# An antibody Fv against an Accumulibacter TonB family protein

The binder covered a patch of strands and neighbouring loops on a TonB family protein from Accumulibacter sp., where hydrophobic side chains lay among arginines and acidic residues. Every structure and outcome here reflects a prediction model's view of that interface, not a laboratory measurement.

Target sequence: MYGGAAAREVDAADSRSGAATPGTAISADDLRQYRVDLAIASRRFKRYPVLARERGWEGRVEVAVTVSAWQPRPQLSLFRSSGHAALDQQAVAMLEQASASTALPAGLKGRDFRLLLPVDFMLDDDR

Starting antibody: VH: EVKLVESGPELKKPGETVKISCKASGFTITDYMMNWVKQAPGKGLKWMGWIYLGTDRLTYADDFKGRFAFSLETSASTAYLQINNLKNEDTATYFCARLDIVLWTTDYWGQGTTLTVSS VL: DIVMTQAPATLSVTPGDRVSLSCRASQSIGSILYWYQQKSHESPRLLLKYASRLVSGIPSRFSGSGSGSDFTLTINSVEPEDVGMYYCQNNYTALFTFGGGTKLEIK

Positions were numbered sequentially along each chain, not by an antibody numbering scheme. Antibody residues are labelled heavy-chain or light-chain, and the residues they contact belong to the target. Each round modified the running best and was compared with it.

## CDR-L3 and the F79 strand

Round 1 substituted A to Y at light-chain position 94, in CDR-L3, and was predicted to come out far behind the running best. The alanine had rested against F79 and R80, its backbone hydrogen-bonded to that of F79. The variant could not be placed reliably, perhaps because such close backbone pairing left no room for a ring.

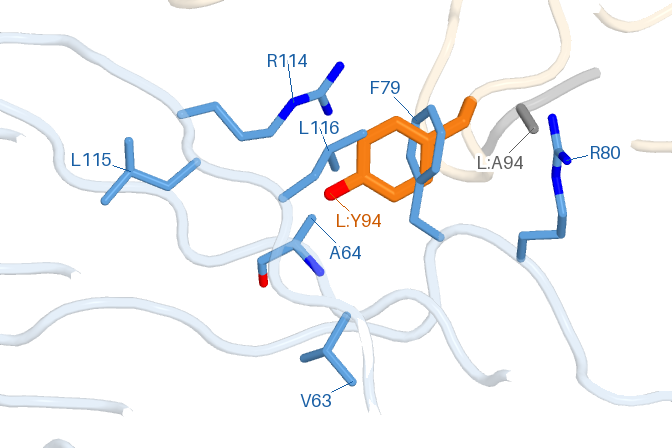
Light-chain A to Y at position 94 near target F79, R80 and L116, with the old side chain gray, the new one orange and target residues blue. Throughout, dashed lines are the polar contacts of just the one model drawn; the text goes by what most predictions agree on, which may be fewer bonds.

Round 2 substituted A to R at light-chain position 94, and the binder underperformed badly in the prediction. No dependable pose emerged. Arginine would have brought positive charge near R80, but bulk was the simpler explanation, since neutral tyrosine had also fared poorly.

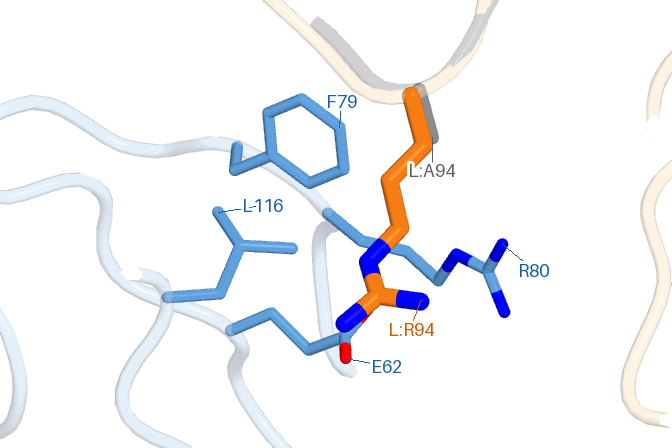
Light-chain A to R at position 94, with target E62, F79, R80 and L116.

## The heavy-chain loops and the light-chain flank

In round 3, with T to M at heavy-chain position 55, in CDR-H2, predicted affinity climbed sharply. Threonine had made no lasting contact, whereas methionine reached Y2 and L116, suggesting that a longer, nonpolar side chain suited this spot. The pose also moved: heavy-chain D100 and V102 exchanged R16 for R8, and heavy-chain D31 left R16. This variant became the running best.

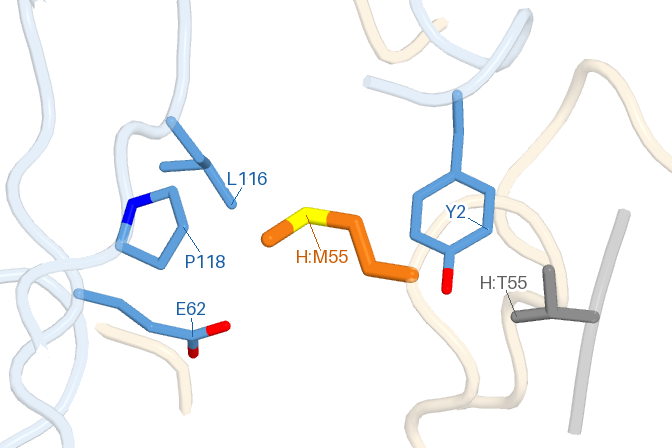
Heavy-chain T to M at position 55, with target Y2, E62, L116 and P118.

With S to N at light-chain position 31 in round 4, modelled association seemed to hold. Neither small polar residue engaged the target consistently from this part of CDR-L1, and serine was kept.

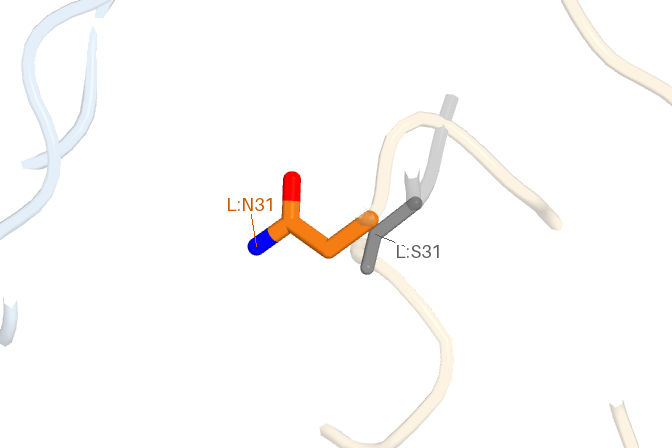
Light-chain S to N at position 31, with no target residue near enough to draw.

Round 5 combined I to T at light-chain position 32 with Y to R at light-chain position 92, and predicted binding fell far below the running best. The isoleucine had lain against R114 and the tyrosine against S77. Both replacements were more polar and may have packed less well, but the uncertain pose and the pairing left the cause unassigned.

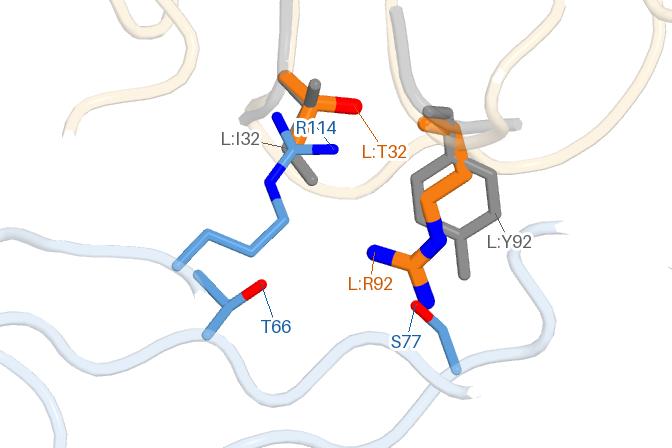
Light-chain I to T at position 32 and Y to R at position 92, with target T66, S77 and R114.

Round 6 substituted K to Y at light-chain position 49, in the framework, and was predicted to come out level. Salt bridges to D11 and D14 gave way to a glancing contact with D112. In the altered pose, heavy-chain D100 left R8, while heavy-chain V102 met I26 and heavy-chain L103 met D112. The salt bridges were apparently replaceable, though lysine stayed.

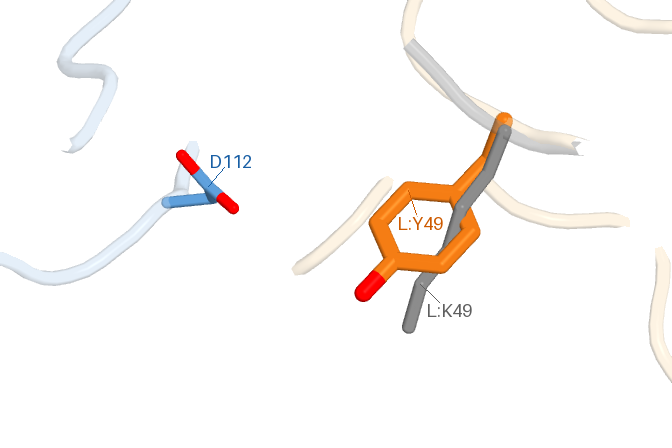
Light-chain K to Y at position 49, with target D112.

## Around F79, R114 and the interface rim

The binder with A to M at light-chain position 94, in round 7, was computed to underperform by a wide margin. The model found no trustworthy arrangement. Even a flexible, uncharged chain could not stand in for alanine against F79 and R80, which strengthened the case for a size limit.

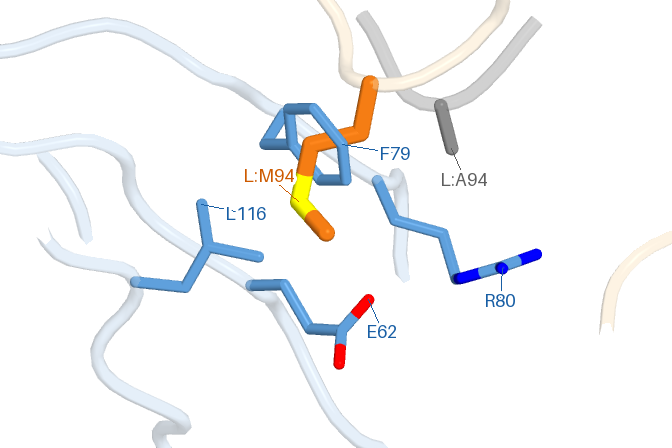
Light-chain A to M at position 94, with target E62, F79, R80 and L116.

When round 8 substituted W to F at heavy-chain position 104, in CDR-H3, predicted affinity dropped steeply. Phenylalanine still contacted F79, R114 and L116, but lacked the indole NH with which tryptophan could hydrogen-bond to the R114 backbone. Losing that bond and some ring surface probably explained the result, despite new backbone hydrogen bonds from heavy-chain L58 to R80 and light-chain Y92 to R114 in a shifted pose.

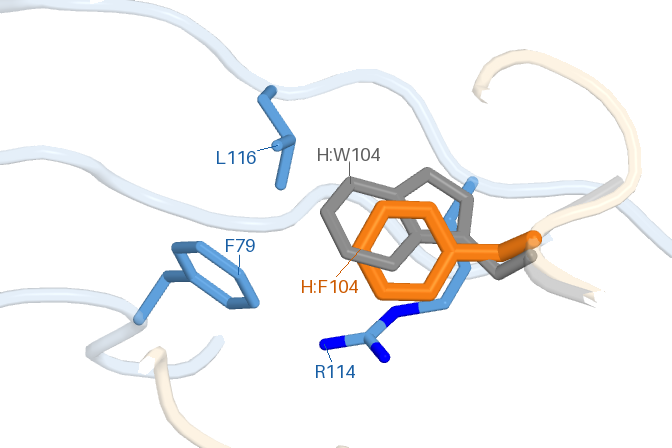
Heavy-chain W to F at position 104, with target F79, R114 and L116.

With Y to K at heavy-chain position 52 in round 9, association seemed unchanged in the model. This CDR-H2 residue traded a hydrogen bond to the G4 backbone for a salt bridge with D14. The binder moved, and heavy-chain M55 lost L116. Gains and losses may have cancelled, and tyrosine was retained.

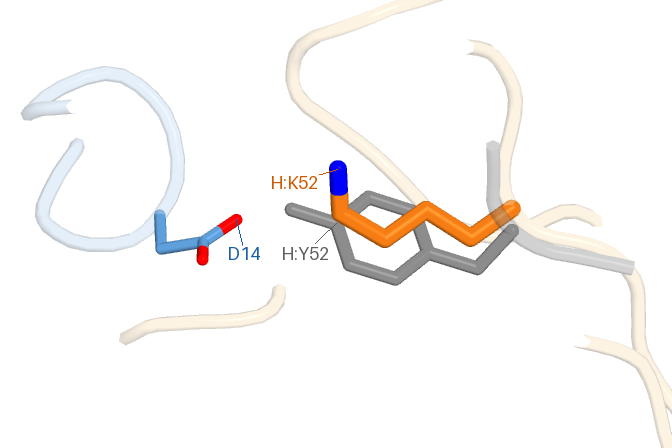
Heavy-chain Y to K at position 52, with target D14.

Round 10 paired W to L at heavy-chain position 104 with F to Q at light-chain position 96, and predicted binding lagged far behind. No reliable pose was obtained. Leucine offered neither tryptophan's broad ring nor its hydrogen bond, consistent with round 8, but the light-chain phenylalanine had grazed F79 and its loss could also have mattered.

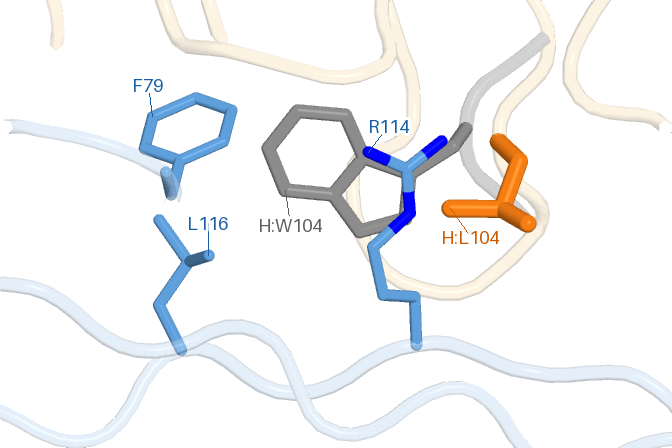
Heavy-chain W to L at position 104, with target F79, R114 and L116.

Round 11 substituted R to Y at light-chain position 53, in CDR-L2, and was predicted to come out far behind. The arginine had leaned on W70 and formed a salt bridge with D112, although it sat near the like-charged R16. The variant's placement was unresolved, suggesting that pairing with D112 was worth more than relieving that repulsion.

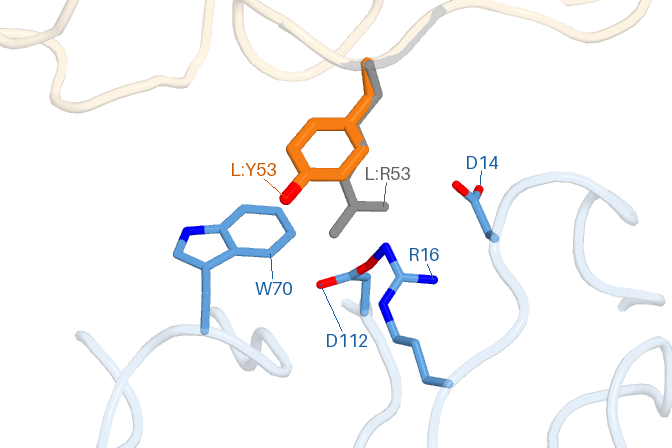
Light-chain R to Y at position 53, with target R16, W70 and D112.

The binder with T to M at light-chain position 93, in round 12, heavily underperformed the running best in the prediction. Threonine had only brushed L78 and F79, so its contacts did not explain why the pose became uncertain. Its β-branched side chain may have helped shape the loop beside light-chain A94.

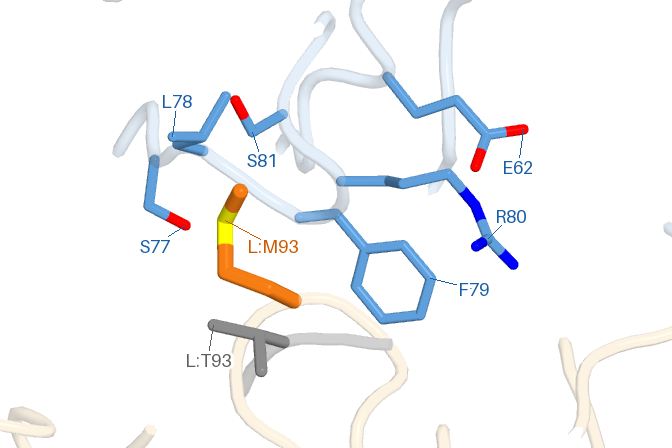
Light-chain T to M at position 93, with target S77, L78, F79 and R80.

Where round 13 joined Y to T at heavy-chain position 52 with A to M at light-chain position 94, modelled affinity fell sharply. The original residues had bonded to the G4 and F79 backbones, respectively, and the variant had no credible pose. The methionine had done as badly alone, so little could be learned about the threonine.

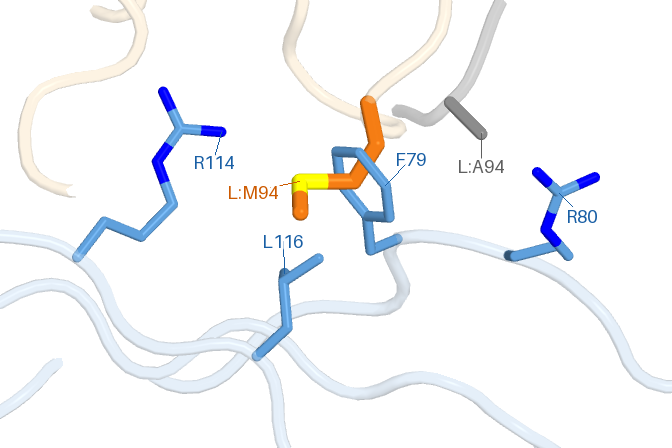
Light-chain A to M at position 94, with target F79, R80, R114 and L116.

## CDR-H2 and its neighbours

With L to M at heavy-chain position 58 in round 14, predicted association deteriorated markedly. Leucine's faint contact with R80 disappeared, and heavy-chain D100 and V102 stopped packing against R8. These changes hardly explained so large a drop, since R8 contacts had been lost harmlessly before.

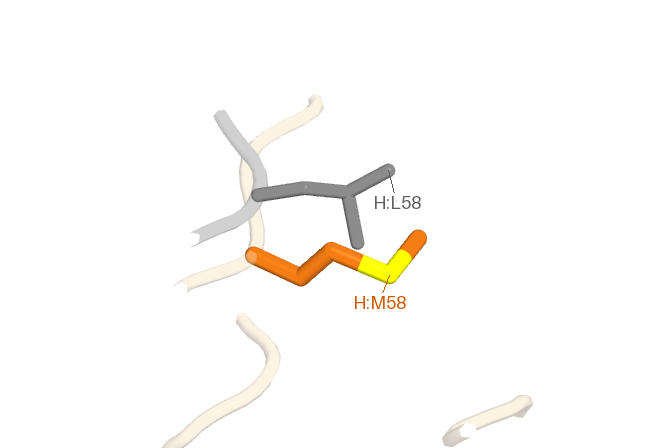
Heavy-chain L to M at position 58, with no target residue near enough to draw.

In round 15, the variant with M to Y at heavy-chain position 55 paralleled the running best in predicted binding. Tyrosine kept the contact with Y2 but not L116. The position therefore seemed to favor a side chain larger than threonine, without requiring methionine, which nevertheless stayed.

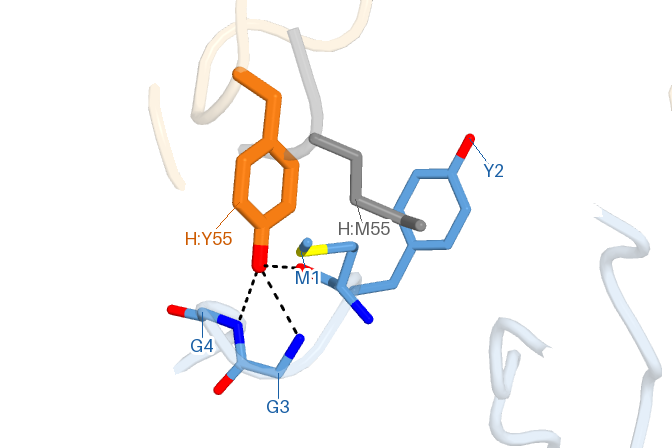
Heavy-chain M to Y at position 55, with target M1, Y2, G3 and G4.

Round 16 combined R to Y at heavy-chain position 57 with I to V at heavy-chain position 101, and was predicted to come out ahead. The arginine had sat near R60 and R80, while tyrosine made no stable contact. In CDR-H3, isoleucine's packing against G4 and A5 gave way to valine's light touch on R114, and the repositioned binder lost its R8 contacts. Relief of charge repulsion was plausible, but neither substitution was tested alone. Both entered the running best.

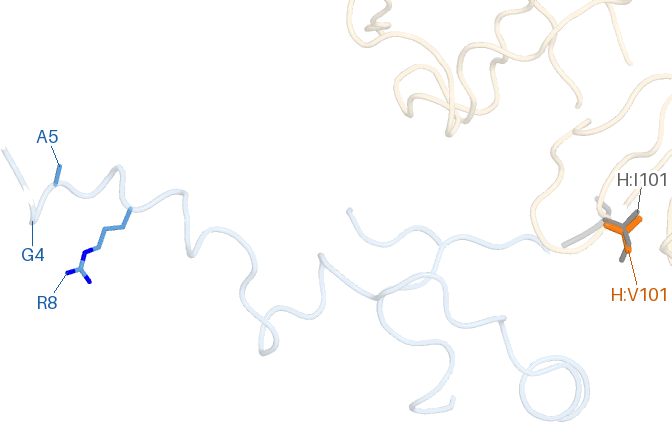
Heavy-chain I to V at position 101, with target G4, A5 and R8.

Round 17 paired L to H at heavy-chain position 58 with Y to D at light-chain position 34, and the binder was computed to underperform severely. The leucine, by then out of contact, became a histidine whose backbone bonded to R80, while the aspartate lost tyrosine's marginal contact with R114. As the pose shifted, heavy-chain Y57 gained a hydrogen bond to E62, but heavy-chain M55 left L116 and heavy-chain D56 lost its R80 salt bridge. Either substitution could have been responsible.

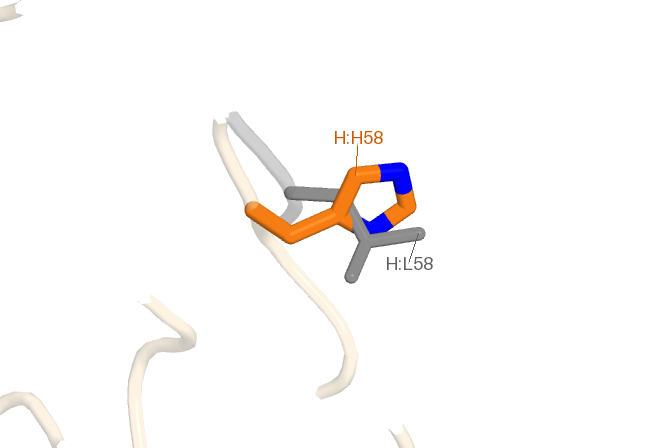
Heavy-chain L to H at position 58, with no target residue near enough to draw.

## What the target favored

The best design came from round 16 and carried heavy-chain M55, Y57 and V101 with an unchanged light chain. Its interface was confidently modelled, and it was predicted to bind far better than the starting antibody.

Final antibody: VH: EVKLVESGPELKKPGETVKISCKASGFTITDYMMNWVKQAPGKGLKWMGWIYLGMDYLTYADDFKGRFAFSLETSASTAYLQINNLKNEDTATYFCARLDVVLWTTDYWGQGTTLTVSS VL: DIVMTQAPATLSVTPGDRVSLSCRASQSIGSILYWYQQKSHESPRLLLKYASRLVSGIPSRFSGSGSGSDFTLTINSVEPEDVGMYYCQNNYTALFTFGGGTKLEIK

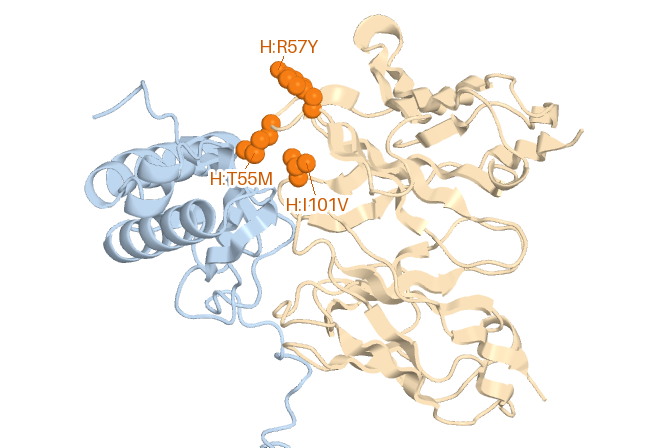
The final complex, with the target pale blue, the binder pale orange and side chains differing from the start as orange spheres.

The predictions favored an interface centred on F79, R80, R114 and L116. They called for tryptophan at heavy-chain position 104, supplying both ring surface and a hydrogen bond, and small alanine at light-chain position 94, where the backbone paired with F79. Arginine at light-chain position 53 suited D112 and W70. Heavy-chain position 55 preferred a large, mostly nonpolar residue, with methionine finally resting on E62 and L116. Heavy-chain V102 and light-chain N91 bonded to R114, and heavy-chain D56 and T59 engaged R80, though none was varied.

The predictions discouraged bulk at light-chain position 94, smaller residues at heavy-chain position 104 and, more tentatively, positive charge at heavy-chain position 57. They also favored keeping light-chain T93 and heavy-chain L58 despite their sparse contacts, and light-chain I32 and Y92, which were only changed together. Contacts with the target's N-terminal stretch came and went, making it a less convincing anchor than the strands.